# Editing a minibinder against bacterial thioredoxin

The target is bacterial thioredoxin.

Target sequence: MNHVQTIEAINEMKEQNDLSLLYISRTQCSVCHALLPQVEELLEEKYPSVAAVHVNADELPEIAGEYSIFTVPVMIVFAEGKEMFRKARFVPMEEFDQQLGKLKEAMEA

Starting binder: SARELFESLVNRMYENLSPYPPEDARRAIKALADVLKDFRGNVYKDAYNALKKAAKRQGLDASEDLLHMLVNMYYIFKGKGLTDAFVRVFQ

Modelled complex:
């Protein structure tokens, strides 16, 4: 997953892709470290058309203000640049997969 | 509106603080108000340390998870231009 350090890079991803995902973490976050490879595996296996970027909130503290981030990790999914849903803290991958799948189907109809 | 945004963010703040004892949450909110009022900085670690000190002045030895949440709240309310509103309500 591409690591970015600016709000501009996030906006470029959202504007250039039909579906995109923003993953927000911190450096010292064991849940973030454990979840990221699961998200990457899901996208690679089932959603290869979803663009994704990773931001570390320690490096870009303003991310919390821009996206109203209370805790990490957070995953935010955008369709055509618009936030459609987000998941925070501990999220079962089955629940995330189901919601992303419903969104992808809705966009293809 | 700014009022609707502030109230929405405050509601989310309480939702995120709900796992903590009510007295700890109250002390954390006061610490956040103190830091929003007096601290000026955009380095994560400096905000973390400021919040830790402010929490201790309120009698709260905040966990690392709570302190990281408070840093995020600092950037949320500051970034949305809601510092004065927060201080007025929770000081």
């Amino acid at each position: 997953m591409n690591h970015v350090q600016t709000i501009e890079a996030i906006n470029e991803m959202k504007e250039q892709n039909d579906l995109s995902l923003l993953y927000i973490s911190r450096t010292q976050c064991s849940v973030c470290h454990a979840l990221l490879p699961q998200v990457e595996e899901l996208l690679e296996e089932k959603y290869p058309s979803v663009a994704a970027v990773h931001v570390n909130a320690d490096e870009l503290p303003e991310i919390a203000g821009e996206y109203s981030i209370f805790t990490v990790p957070v995953m935010i999914v955008f369709a055509e640049g618009k936030e459609m849903f987000r998941k925070a803290r501990f999220v079962p991958m089955e629940e995330f997969d189901q919601q992303l799948g419903k969104l992808k189907e809705a966009m293809e109809a | 509106s700014a009022r609707e945004l502030f109230e929405s963010l405050v509601n989310r703040m309480y939702e995120n603080l709900s796992p903590y004892p009510p007295e700890d949450a109250r002390r954390a909110i006061k610490a956040l108000a103190d830091v929003l009022k007096d601290f000026r900085g955009n380095v994560y670690k400096d905000a973390y340390n400021a919040l830790k000190k402010a929490a201790k002045r309120q009698g709260l030895d905040a966990s690392e998870d709570l302190l990281h949440m408070l840093v995020n709240m600092y950037y949320i309310f500051k970034g949305k231009g809601l510092t004065d509103a927060f201080v007025r309500v929770f000081q």

All structures and binding effects described here come from computation, not from measurement.

## Step 1

The edits p.Met69Tyr + p.Tyr75Glu are predicted to destabilize the complex greatly. In the starting binder, Met69 and Tyr75, both on helix 4, rest against target Thr71 and Pro61 respectively. The variant cannot be placed reliably on the target, and either edit could be responsible. The starting design stays.

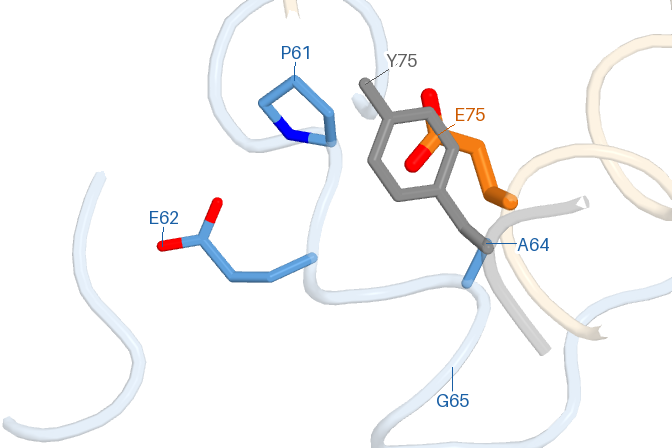
Position 75 with p.Tyr75Glu, the old side chain in gray, the new in orange, and target Pro61, Glu62, Ala64 and Gly65 in blue. In every panel, a dashed line is a polar contact in that particular model; the description keeps to bonds found in a majority of the models.

## Step 2

With p.Asn16His, there is a large predicted gain. This helix 1 position touches target Phe70 before and after, while binder Ile76 loses contact with target Ile69. Histidine's ring may suit an aromatic neighbor better than a small amide does. His16 is carried forward.

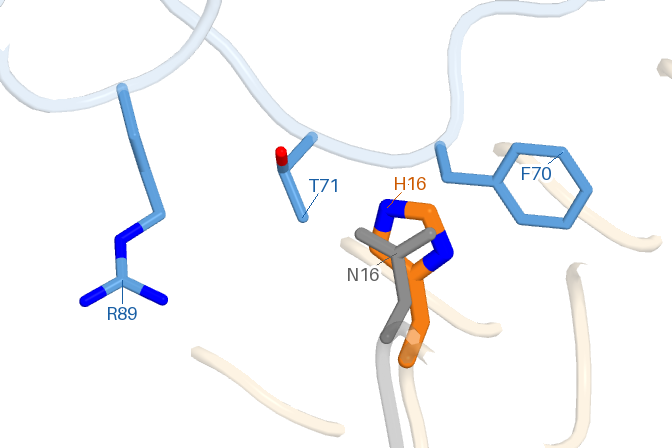
The p.Asn16His edit beside target Phe70, Thr71 and Arg89.

## Step 3

The predicted effect of p.Tyr75Gln is strongly negative. Binder Tyr75 lies against target Pro61, whereas the glutamine variant has no dependable binding arrangement. Aromatic rings often stack well on proline, and a flexible polar chain is probably a poor substitute.

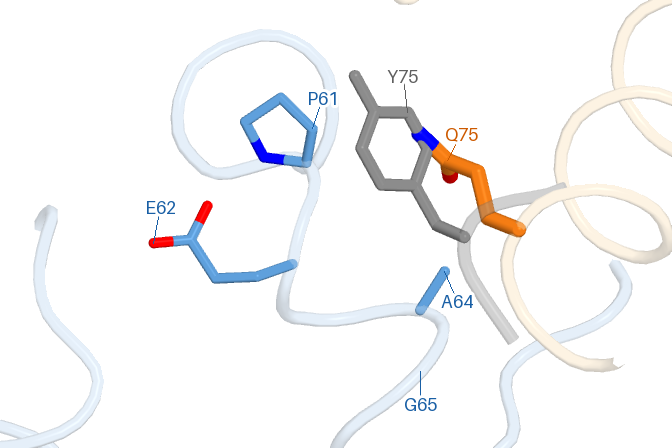
The p.Tyr75Gln edit near target Pro61, Glu62 and Ala64.

## Step 4

Together, p.Ala50Val + p.Asn72Leu come out far behind in the prediction. Binder Ala50, on helix 3, has no lasting target contact. Asn72, on helix 4, touches target Ala64 and Phe70 and hydrogen-bonds to the Phe70 backbone. Leucine's side chain cannot make that bond, but the variant's placement is uncertain and the two effects cannot be separated.

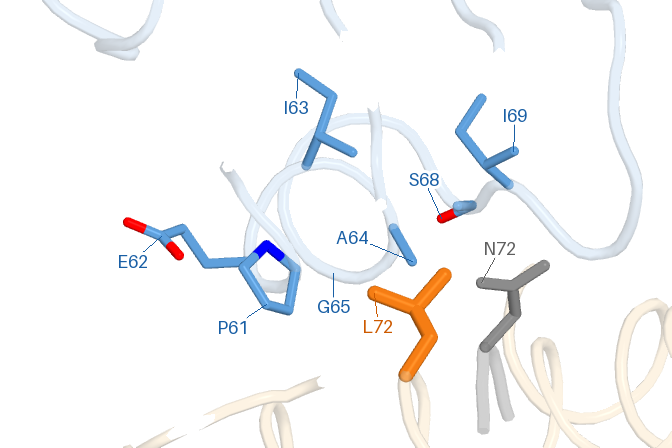
The p.Asn72Leu edit, overlaid on the earlier design's pose, with target Ala64, Gly65, Ser68 and Ile69.

## Step 5

The edit p.Tyr75Ala is expected to reduce affinity sharply. It removes the binder ring that covers target Pro61, and no trustworthy pose emerges. Since both alanine and glutamine fare badly, this position seems to need a broad nonpolar face.

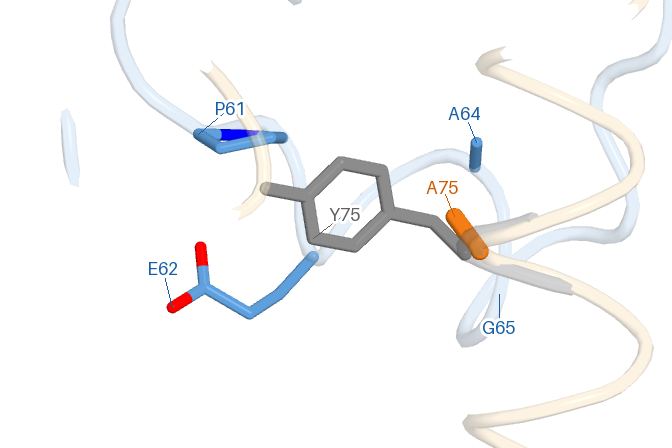
The p.Tyr75Ala edit with target Pro61, Glu62 and Gly65.

## Step 6

A large predicted loss follows p.Asn72Leu + p.Tyr75Phe. The binder keeps a ring at the position facing target Pro61, but gives up its hydroxyl and the amide that bonds to target Phe70. The new contacts are too uncertain to show which change matters.

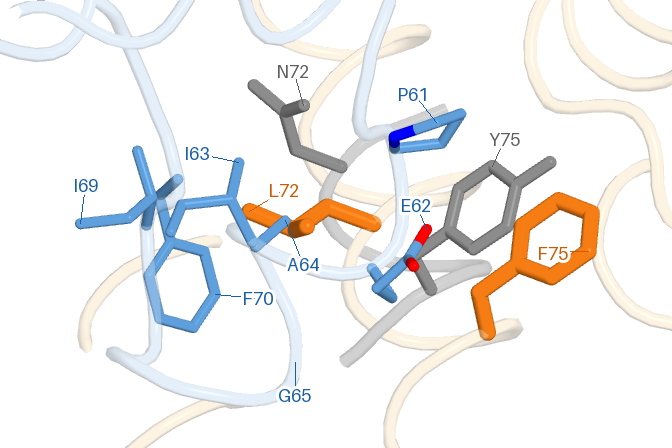
The p.Asn72Leu + p.Tyr75Phe edits, overlaid on the earlier design's pose, near target Pro61, Ala64 and Phe70.

## Step 7

The edit p.His68Trp is predicted to destabilize the complex severely. Binder His68, on helix 4, lies against target Arg26 and hydrogen-bonds to it. Tryptophan is bulkier and lacks histidine's acceptor nitrogen, which may be why no convincing complex is modelled.

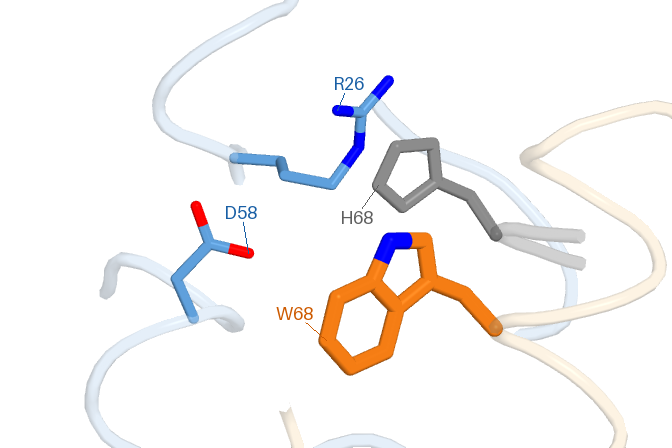
The p.His68Trp edit, laid onto the earlier design's pose, beside target Arg26 and Asp58.

## Step 8

For p.Ala31Val + p.Asp38Ser, the predicted effect is positive. Both positions sit on binder helix 2, without a steady target contact before or after. Binder Ile76 regains its contact with target Ile69, so an indirect adjustment is possible, though the contacts give no direct explanation. Both edits join His16 in the best design so far.

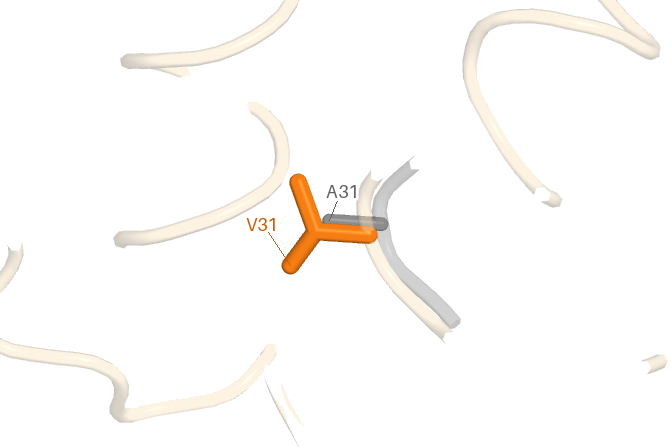
The p.Ala31Val edit, with no target residue near enough to be drawn.

## Step 9

The pair p.His68Gln + p.Met69Tyr is expected to reduce affinity greatly. These neighboring binder residues originally meet target Arg26 and Thr71; after the edits, the binding geometry is unresolved. A disturbed hydrogen bond to Arg26 and crowding near Thr71 are both plausible causes.

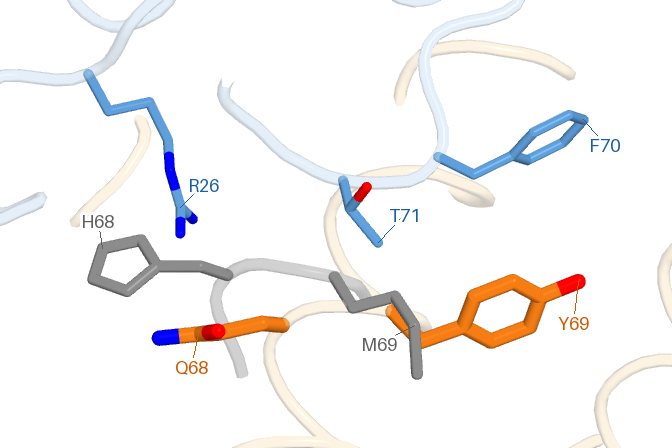
The p.His68Gln + p.Met69Tyr edits with target Arg26, Phe70 and Thr71.

## Step 10

In the prediction, p.Asn72Ala + p.Tyr75Phe comes out far behind the best design so far. Binder Phe75 still meets target Pro61. Ala72 touches target Phe70 but loses the backbone hydrogen bond and the contact with target Ala64, and binder Ile76 separates from target Ile69. This suggests that alanine underfills its site, although that edit is not tested alone.

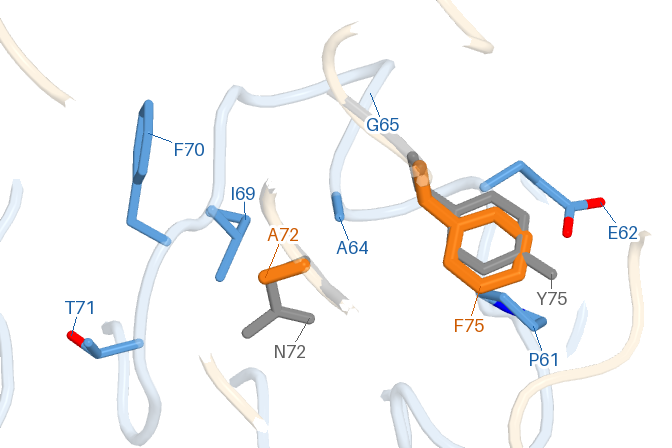
The p.Asn72Ala + p.Tyr75Phe edits among target Pro61, Ala64, Ile69 and Phe70.

## Step 11

The edit p.Tyr44Phe brings a large predicted loss. Binder Tyr44, on helix 3, reaches target Arg26, Ala57, Asp58 and Pro61, while phenylalanine retains only Pro61. A new contact between binder His16 and target Thr71 does not compensate. The hydroxyl probably helps seat the ring against these partly polar loops.

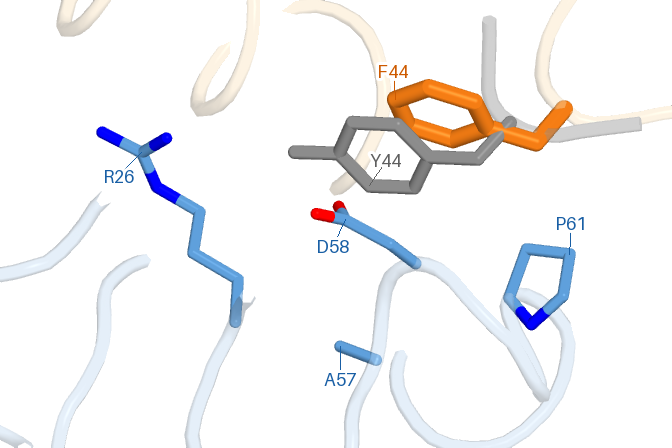
The p.Tyr44Phe edit facing target Arg26, Ala57, Asp58 and Pro61.

## Step 12

Combining p.Tyr44Trp + p.Asn72Met has a strongly negative predicted effect. Binder Trp44 keeps target Ala57, Asp58 and Pro61 but loses Arg26. Binder Met72 adds contacts with target Ala57 and Ile69 while giving up the hydrogen bond to Phe70. The extra nonpolar contact apparently does not offset what the pair disrupts.

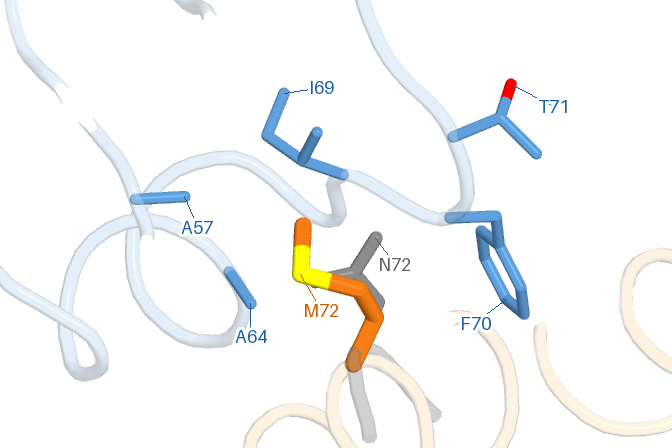
The p.Asn72Met edit with target Ala57, Ala64, Ile69 and Phe70.

## Step 13

The edits p.Leu9Met + p.Tyr75Phe are expected to enhance affinity. On binder helix 1, position 9 shifts its contact from target Phe70 to Ser68, and binder Lys80 now also touches and hydrogen-bonds to Ser68. Phe75 keeps the contact with target Pro61, suggesting that the hydroxyl is dispensable here. Neither edit can be credited alone, and both are carried forward.

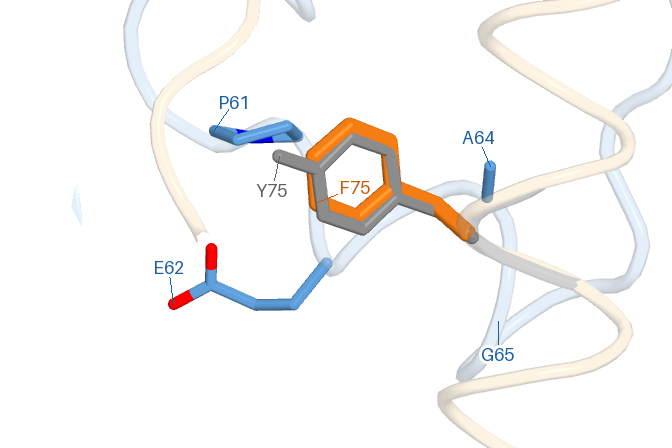
The p.Tyr75Phe edit beside target Pro61, Glu62 and Ala64.

## Step 14

On its own, p.Asn72Leu leaves predicted affinity about unchanged, and it is not kept. Leucine loses the backbone hydrogen bond, retains target Ala64 and Phe70, and adds Thr71. Meanwhile, binder Tyr44 gains a hydrogen bond to target Arg26, and binder Met69 loses Thr71. The asparagine's bond thus seems replaceable in this design. Leu72 and Phe75 fare badly together in step 6, so the rest of the binder appears to matter.

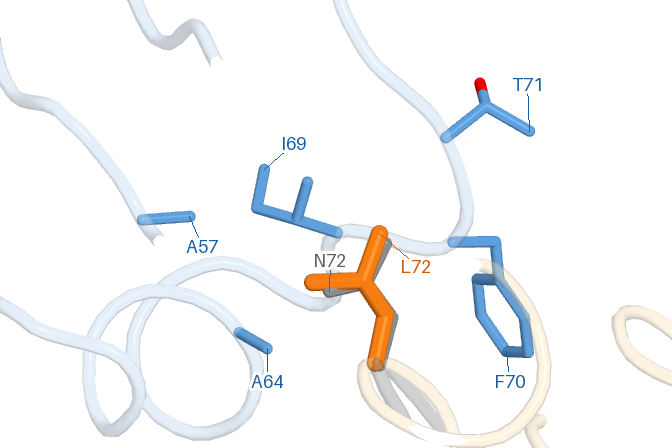
The p.Asn72Leu edit near target Ala64, Phe70 and Thr71.

## Step 15

The predicted effect of p.Arg12Glu is roughly neutral. Both side chains touch target Phe70 from binder helix 1, and glutamate removes a positive charge close to target Arg86. That brings no clear benefit, so the repulsion may matter little. Arg12 stays.

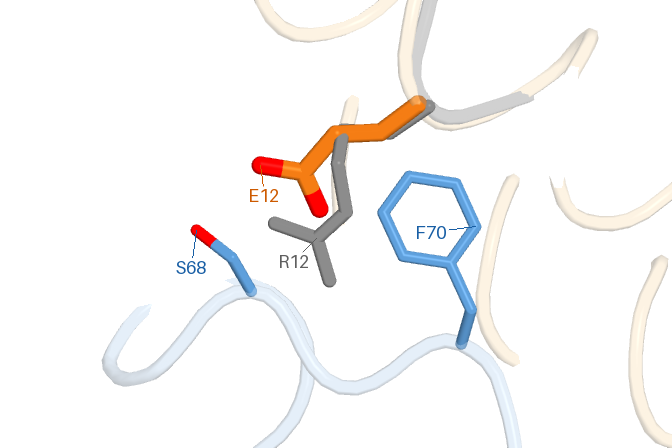
The p.Arg12Glu edit with target Ser68 and Phe70.

## Step 16

The pair p.His16Glu + p.Tyr44Lys is predicted to destabilize the complex greatly. Charged chains replace two binder rings, one against target Phe70 and the other against the patch around target Asp58 and Pro61. With no reliable pose for the variant, their separate contributions are unclear.

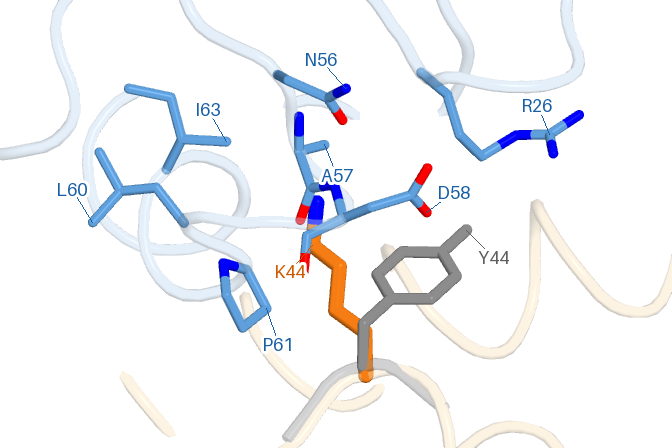
The p.Tyr44Lys edit, overlaid on the earlier design's pose, near target Arg26, Asn56, Asp58 and Pro61.

## Step 17

Tried alone, p.Tyr44Lys comes out far behind in the prediction. The binder again lacks a well-defined placement, even with His16 intact. Lysine could in principle pair with target Asp58, but it probably cannot replace tyrosine's broad contact, and target Arg26 may repel it.

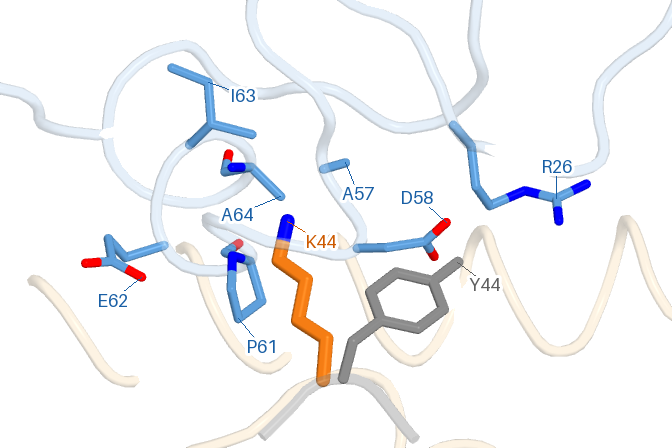
The p.Tyr44Lys edit, laid onto the earlier design's pose, with target Arg26, Ala57, Asp58 and Pro61.

## Step 18

With p.Met9Leu + p.Asn72Arg, the predicted loss is large. The first edit removes the binder methionine that touches target Ser68; the second puts a long, charged chain at the position facing target Ala64 and Phe70. Arginine may fit poorly there, but its effect is not isolated and the variant's contacts are uncertain.

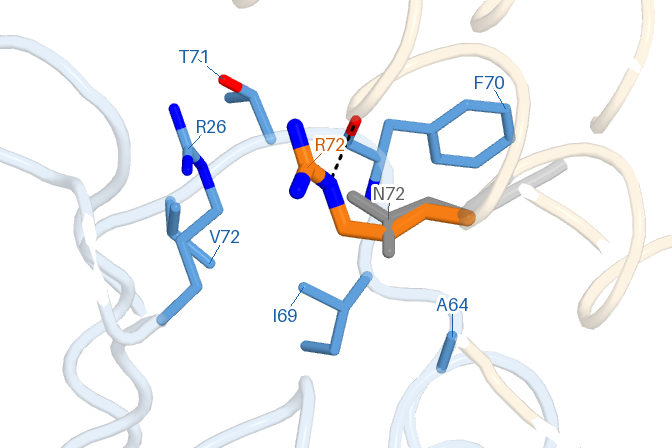
The p.Asn72Arg edit among target Arg26, Ala64, Ile69 and Phe70.

## Step 19

The edits p.Asn42Gly + p.Lys80Ile are expected to reduce affinity. Binder position 42, in a loop, only grazes target Pro61 either way. On helix 4, Lys80 hydrogen-bonds to target Ser68 and the Gly65 backbone, whereas isoleucine merely brushes Gly65. Binder Ile76 also loses target Ile69. The missing bonds are a likely cause, though glycine's flexibility could contribute. Neither edit is kept.

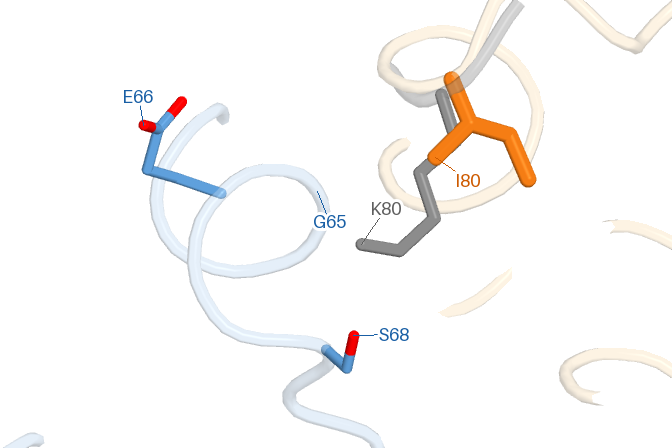
The p.Lys80Ile edit beside target Gly65, Glu66 and Ser68.

## The resulting design

The best design overall comes from step 13 and carries p.Leu9Met + p.Asn16His + p.Ala31Val + p.Asp38Ser + p.Tyr75Phe. It comes out far ahead of the start in the prediction, with a confidently modelled interface.

Final binder: SARELFESMVNRMYEHLSPYPPEDARRAIKVLADVLKSFRGNVYKDAYNALKKAAKRQGLDASEDLLHMLVNMYFIFKGKGLTDAFVRVFQ

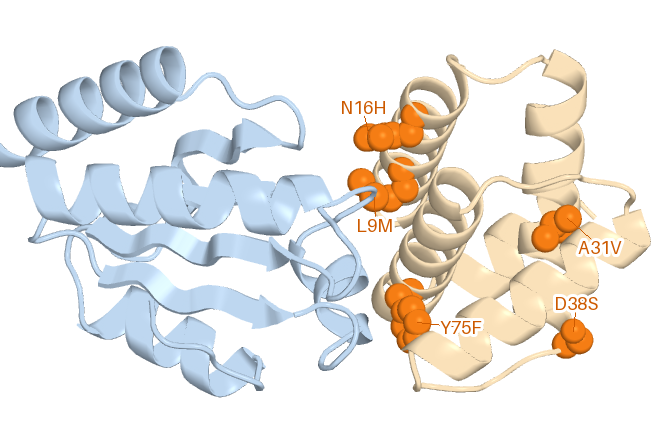
The whole final complex, with the target in pale blue, the binder in pale orange and the side chains that differ from the start as orange spheres.

## What this target wants from a binder

The predictions favor a binder that surrounds target Phe70, here with Arg12, His16, Asn72, Met73 and Ile76. Histidine at 16 is the only edit with an isolated predicted gain, while position 12 tolerates either charge. Position 72 suits asparagine or, in the final design, leucine. Alanine, methionine and arginine there appear only in paired edits with large predicted losses.

Around target Pro61, the predictions favor two binder rings: tyrosine at 44, hydroxyl included, and phenylalanine or tyrosine at 75. They also favor keeping binder His68 against target Arg26 and, less certainly, binder Lys80 bonded to target Gly65 and Ser68. Binder Asp65 forms a modelled salt bridge with target Arg89, but its importance is untested. Binder Met9, Val31 and Ser38 are supported only as parts of pairs.

The changes to avoid, by these predictions, are removing the ring at 75, replacing Tyr44 with phenylalanine or lysine, and enlarging His68 to tryptophan.